Editing a nanobody against a sigma-70 region 2 protein

The target was an RNA polymerase sigma-70 region 2 domain-containing protein, possibly just one domain of it. The site was a helical surface mixing hydrophobic side chains with charged and polar ones. Every structure and binding effect described here was computed rather than measured.

Target sequence: MSRFQKNTTRKEAFKEIIDNYSRKLYCFLRKLGIDHEDIDELIQDVFLKLWRTEIFKSAIDLALYHLTAMHAMVFLEKAMVQVNGLTSKELMIIILKDQEEFNLTQIAQIMTSSVDEIRRIFEWACLRSINRIYKISKYGTHA

Starting nanobody: QVQLQESGGGLVQPGGSLRLSCAASGTDGDLAFMGWYRQAPGKERELVASIFGRDFTSYAESVEGRFTISRDNVKNTLYLQMNSLKPEDTAMYYCRDKLTESWGQGTQVTVSS

In silico complex, binder last:
């Protein structure tokens, strides 16, 4: 049994969540191409939103990634930035799959979408990325 | 509930320094997620600095490099060290517990030009 479960106030439990996840979420937002100044604001908003929901379920990492992805999607869409020819949604799904190592079912929960939709977007984004790599290899180096 | 009391404001010349304190008390006095805000006459209250979790901090662009937020969890006190003060830093400064959404009464900082 965790010692903080016996004597922890709500604030103490929340502080532990912040400490355990802040670096992970920071790195995740950096992989999405978001600058340090904007990350500071996004992370604070995510944790404050988590606090206001007042319910910390067993899948706290999925809840945090959901809130983080939603806030990040708003930012990325307003900036109208595309990375490597990917839409913000495609980039998000690829980073969640390949860098954060979530499976498609978890990504569907994070993105509040069906597994089939997530799979379709992931597969199409992979094909687009492969086509760009093939195009570069054909003109620059042997594939 | 948390009760917050600011102190340390005053009159200072440009280029001077002040250290604000915010004493927290009550059953929810833990300083897990805190901020300093300021309000100049005729302007909206704005966030100046935040501290949360272990020691994660953030600052408004206008004060970065000049102001330092910190806390002492033994004394249950939040601090704002303000260096290189400018006339535009003149404002009422407020401590906030961002989790309980509680405010202090404020302390006046005046930087005379």
């Amino acid at each position: 049994m965790s010692r903080f479960q016996k004597n922890t106030t709500r604030k103490e439990a929340f502080k532990e969540i912040i400490d355990n996840y802040s670096r992970k979420l920071y790195c995740f937002l950096r992989k999405l191409g978001i600058d340090h100044e904007d990350i500071d604001e996004l992370i604070q908003d995510v944790f404050l939103k988590l606090w206001r929901t007042e319910i910390f379920k067993s899948a706290i990492d999925l809840a945090l990634y959901h809130l983080t992805a939603m806030h990040a999607m708003v930012f990325l869409e307003k900036a109208m930035v595309q990375v490597n020819g990917l839409t913000s949604k495609e980039l998000m799904i690829i980073i969640l799959k390949d860098q954060e190592e979530f499976n498609l079912t978890q990504i569907a929960q994070i993105m509040t979408s069906s597994v089939d939709e997530i799979r379709r977007i992931f597969e199409w984004a992979c094909l687009r990325s492969i086509n760009r790599i093939y195009k570069i290899s054909k003109y620059g180096t042997h594939a | 509930q948390v009760q917050l009391q600011e102190s340390g404001g005053g009159l200072v010349q440009p280029g001077g320094s002040l250290r604000l304190s915010c004493a927290a008390s009550g059953t929810d006095g833990d300083l897990a997620f805190m901020g300093w805000y300021r309000q100049a006459p005729g302007k909206e209250r704005e966030l100046v600095a935040s501290i949360f979790g272990r020691d994660f901090t953030s600052y408004a662009e206008s004060v970065e490099g000049r102001f330092t937020i910190s806390r002492d969890n033994v004394k249950n006190t939040l601090y704002l060290q303000m260096n290189s003060l400018k006339p535009e830093d003149t404002a009422m400064y407020y401590c906030r517990d961002k989790l309980t959404e509680s405010w202090g009464q404020g302390t006046q900082v005046t930087v005379s030009s």

Numbering is sequential along each chain, without an antibody scheme. Each round edited the incumbent, the best nanobody so far.

1. Asp30Phe and Phe33Leu, in CDR1, were expected to reduce affinity sharply. Asp30 had hydrogen-bonded through its backbone to the target's Lys11, and Phe33 had rested on the target's Ile18, Gln44 and Leu48. The variant could not be placed reliably, leaving the cause open.

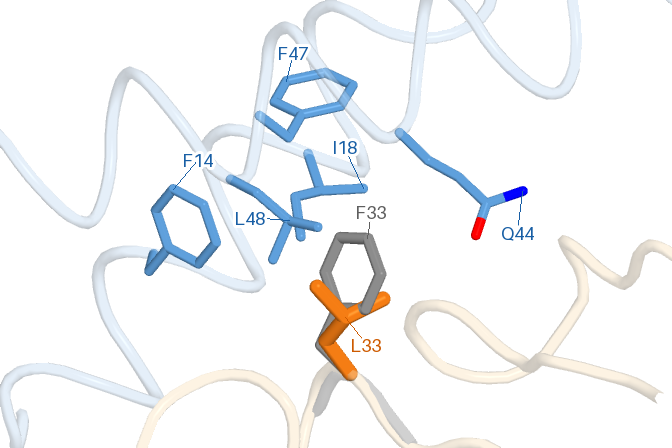
Phe33Leu on the earlier pose near the target's Ile18, Gln44 and Leu48, with the old side chain gray, the new orange and target residues blue. Dashes in these pictures mark polar contacts in a single prediction; some don't hold up in repeat predictions, and the text doesn't count them.

2. With Asp30Tyr in CDR1 and Thr100Ile in CDR3, a much weaker binder was expected. Thr100 had only grazed the target's Lys11. Removing Asp30's negative charge might have eased repulsion from the target's Glu12, but no dependable pose emerged.

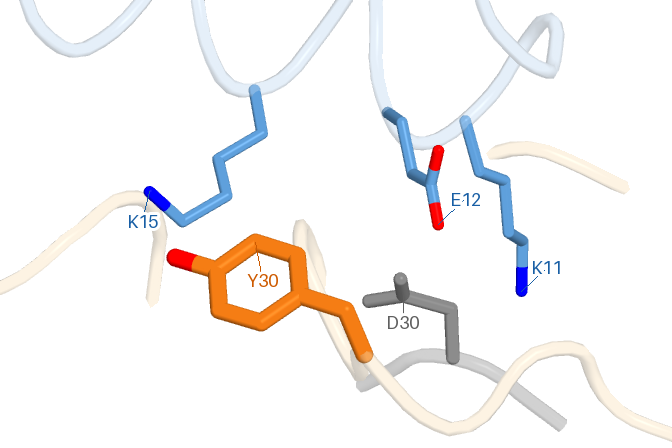
Asp30Tyr beside the target's Lys11, Glu12 and Lys15.

3. Phe33Tyr and the CDR2 edit Ser58Arg were computed to be highly unfavorable. Ser58 had touched the target's Asp40 and hydrogen-bonded to its Gln44. The pose became uncertain; perhaps arginine was too long, or tyrosine's hydroxyl suited the largely hydrophobic surroundings poorly.

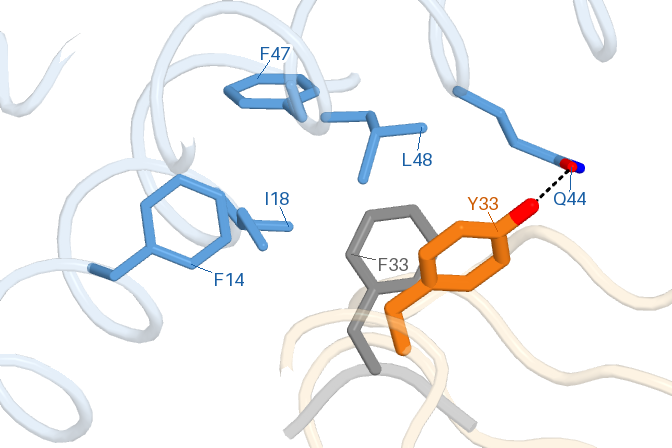
Phe33Tyr near the target's Phe14, Ile18, Gln44, Phe47 and Leu48.

4. Asp97His and Leu99Phe, in CDR3, were expected to leave affinity about unchanged. Asp97's salt bridge to the target's Lys11 disappeared. In a shifted pose, Phe99 kept leucine's packing on the target's Phe14 and Trp51 and reached Leu48, but lacked its backbone hydrogen bond to Trp51. Gains and losses may have cancelled, and the incumbent stayed.

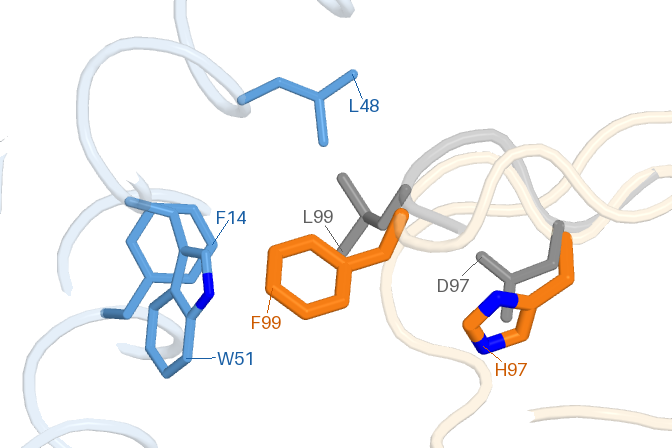
Leu99Phe and Asp97His in the new pose, with the target's Phe14, Leu48 and Trp51.

5. Gly53Phe and Arg54Ile, in CDR2, were expected to give a weaker binder. Gly53 had lain near the target's Lys15, Ile18 and Asp19, while Arg54's backbone hydrogen-bonded to that aspartate. No trustworthy pose remained, and a ring replacing glycine may have crowded the helix.

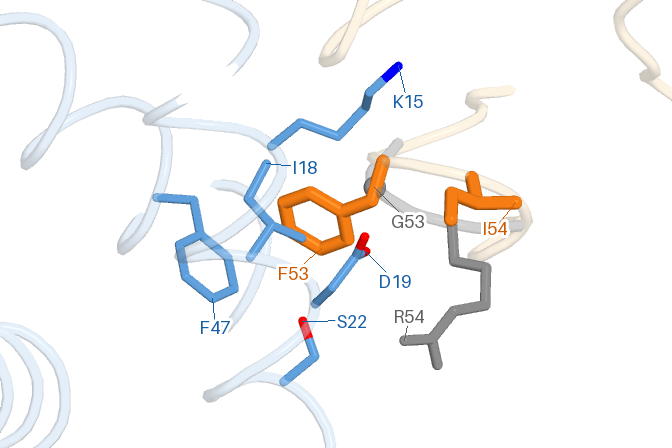
Gly53Phe and Arg54Ile on the earlier pose, near the target's Lys15, Ile18 and Asp19.

6. Gly53Glu with Phe56Leu was computed to be strongly unfavorable. Phe56, also in CDR2, had covered the target's Ile18 and Ser22. Leucine offered less surface, and glutamate might have been repelled by the target's Asp19, but the binding geometry was too uncertain to tell.

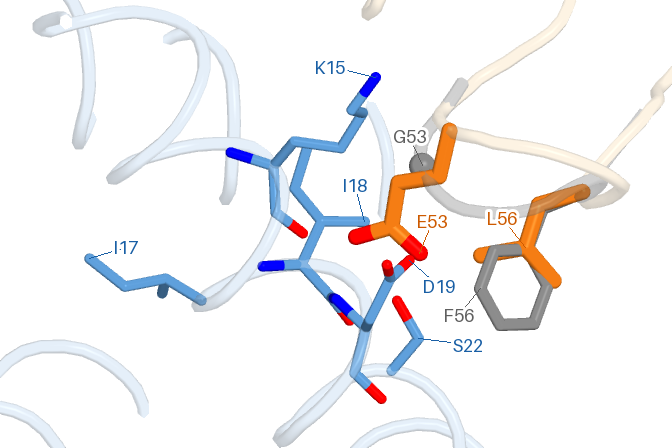
Phe56Leu and Gly53Glu on the earlier pose, near the target's Ile18, Asp19 and Ser22.

7. Gly53Phe and Asp97Gln were expected to reduce affinity greatly, and yielded no reliable pose. Neutral glutamine could not preserve the salt bridge to the target's Lys11. Round 4 had tolerated that loss, so suspicion fell more on replacing glycine.

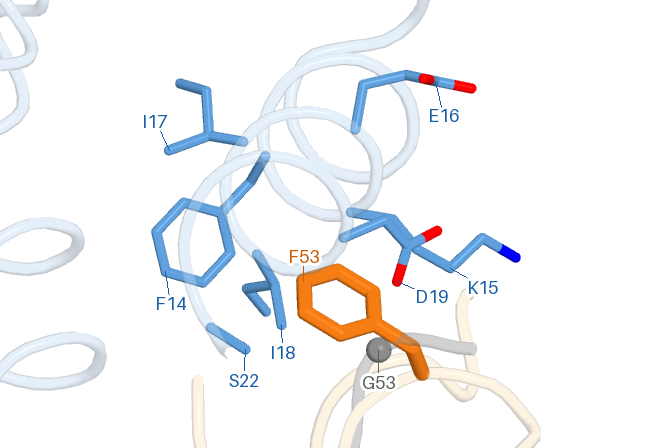
Gly53Phe on the earlier pose, near the target's Lys15, Ile18 and Asp19.

8. Ala32Ser in CDR1 and Leu99Ile were expected to enhance affinity, and both were carried forward. Ser32, like alanine, only brushed the target. Ile99 kept the contact with the target's Phe14 but lost Lys11 and Trp51. The pose shifted, moving the nanobody's Phe33 from the target's Ile18 and Leu48 onto Ile43 and Phe47. That reseating may have helped, since the edited residues' own contacts did not explain the gain.

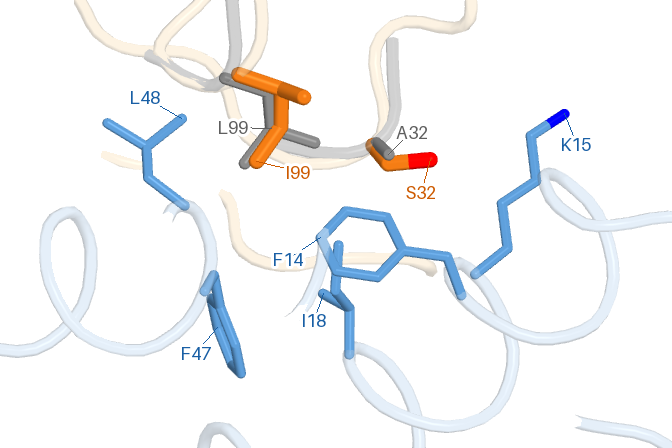
Leu99Ile and Ala32Ser in the new pose, with the target's Phe14, Lys15 and Ile18.

9. Arg54Ser and Ile99Leu were expected to make a far weaker binder. Ser54 still hydrogen-bonded to the target's Asp19 but could not form the salt bridge arginine made in the incumbent. Leu99 regained the target's Trp51, while the nanobody's Thr27 and Asp28 lost bonds to Lys11. Lost charge pairing may have outweighed the added packing.

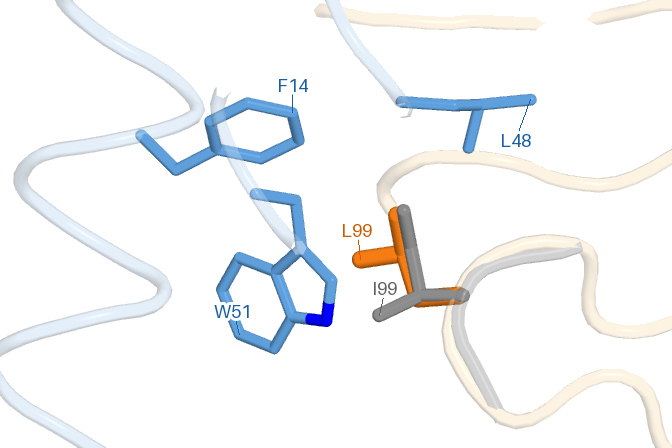
Ile99Leu in the new pose, beside the target's Phe14, Leu48 and Trp51.

10. Ser58Pro and the CDR3 edit Arg96Lys were computed to be favorable, giving a new incumbent. Serine had by now lain against the target's Tyr26; proline kept that contact and added His36. Lys96 hydrogen-bonded to the target's Gln44, which arginine had scarcely reached. Proline's rigid ring may also have steadied the backbone, though neither edit was tested alone.

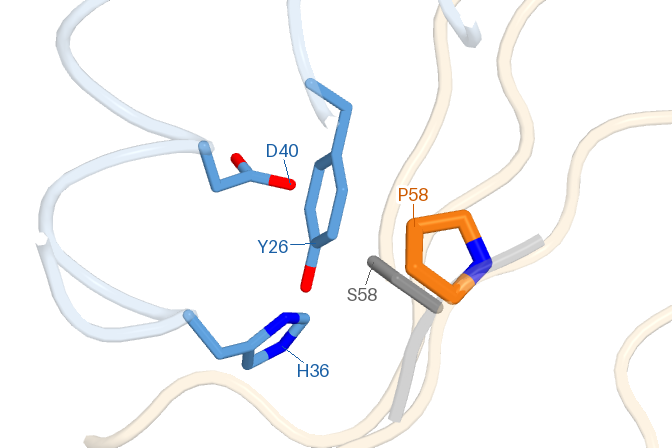
Ser58Pro beside the target's Tyr26, His36 and Asp40.

11. For Phe52His and Gly53Arg, in CDR2, affinity was expected to fall steeply. Phe52 had packed against the target's Ser22 and Ile43, a role less suited to polar histidine. No pose was convincing. Aromatic, acidic and basic replacements for Gly53 had all accompanied losses, suggesting a need for glycine's small size or flexibility.

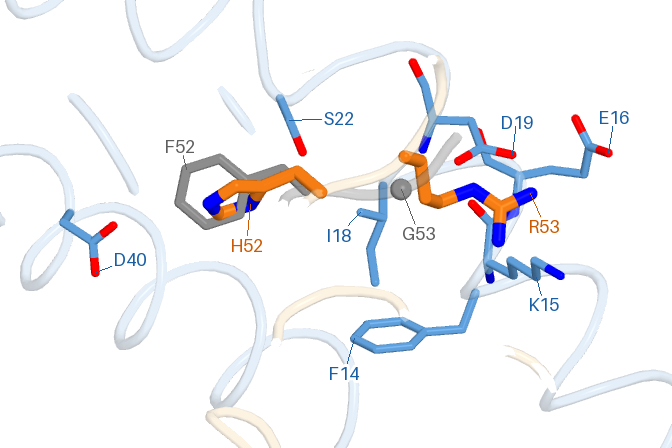
Phe52His and Gly53Arg on the earlier pose, near the target's Ile18, Asp19 and Ser22.

12. Arg54Phe with Pro58Leu was computed to be very unfavorable, leaving the nanobody's placement unclear. Phenylalanine could not supply the salt bridge to the target's Asp19, and leucine lacked the rigidity of the proline that had rested on Tyr26 and His36. Either could have mattered.

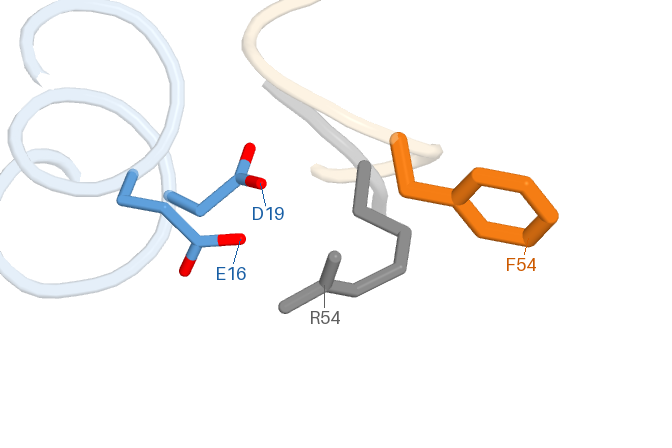
Arg54Phe on the earlier pose, near the target's Glu16 and Asp19.

13. Phe33Ile, Ser50Thr and Lys96Asn were expected to produce a stronger binder, and all were kept. Ile33 held the target's Ile18, Gln44 and Phe47 but released Ile43. In CDR2, Thr50 retained serine's hydrogen bond to the target's Asp40 and added one to Gln44, while Asn96 made no lasting contact. The nanobody's Phe52 gained the target's Gln44 and Phe47. Isoleucine's compact, branched shape may have allowed this repacking, although the edits were never separated.

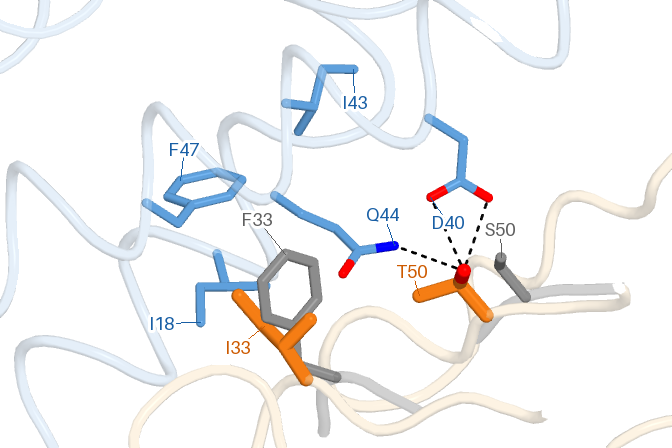
Phe33Ile and Ser50Thr near the target's Ile18, Asp40, Gln44 and Phe47.

14. Thr50Ser and Pro58Ser were expected to reduce affinity markedly, with no secure pose. Thr50 had linked the target's Asp40 and Gln44, whereas Pro58 now only skimmed His36 and Asp40. Both serines had served in earlier incumbents, so any need for the stiffer residues probably depended on the surrounding edits.

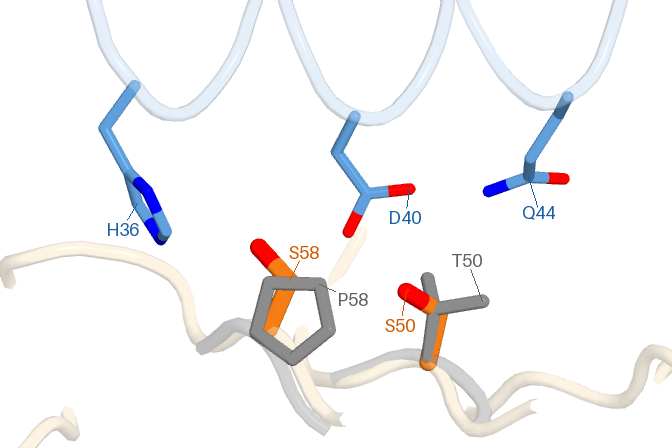
Thr50Ser and Pro58Ser on the earlier pose, near the target's His36, Asp40 and Gln44.

15. Gly29Lys in CDR1 and Pro58Arg were computed to be heavily unfavorable, and the pose was unresolved. Gly29 had just brushed the target's Lys11, which might repel another lysine. Arginine at 58 accompanied a loss, as in round 3, despite the target's nearby Asp40.

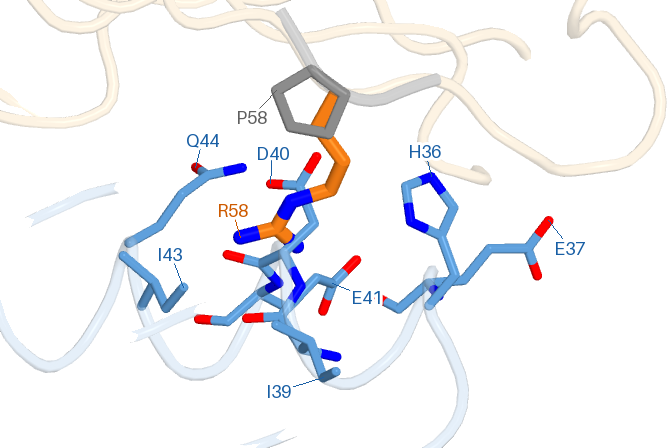
Pro58Arg on the earlier pose, near the target's His36, Glu37 and Asp40.

The best design came from round 13 and was expected to be a far stronger binder than the start, with a confidently modelled interface. It carried Ala32Ser, Phe33Ile, Ser50Thr, Ser58Pro, Arg96Asn and Leu99Ile.

Final nanobody: QVQLQESGGGLVQPGGSLRLSCAASGTDGDLSIMGWYRQAPGKERELVATIFGRDFTPYAESVEGRFTISRDNVKNTLYLQMNSLKPEDTAMYYCNDKITESWGQGTQVTVSS

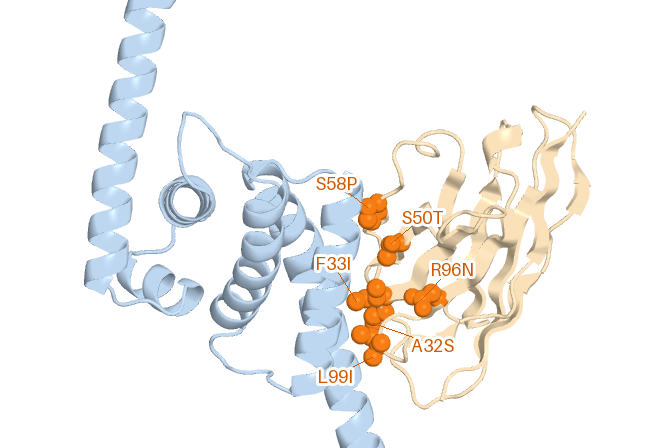
The final complex, with the target pale blue, the nanobody pale orange and side chains that differ from the start as orange spheres.

The predictions favored hydrophobic packing surrounded by matched charges. The nanobody's Ile33 covered the target's Ile18 and Phe47, and its Ile99 covered Phe14, Leu48 and Trp51. Its aromatic Phe52 lay on the target's Ile43 and Phe47, and its Phe56 on Ser22, Arg23 and Tyr26. The hydroxyl-bearing Thr50 bonded to the target's Asp40 and Gln44. Around these, the nanobody's Arg54, Asp55, Lys98 and Glu101 paired with the target's Asp19, Arg23, Asp45 and Arg52, respectively.

With the caution that edits always came in combination, the predictions favored keeping glycine at nanobody position 53, arginine at 54 and proline at 58. They argued against aromatic rings at 30, long side chains at 58, and giving up the phenylalanines at 52 and 56.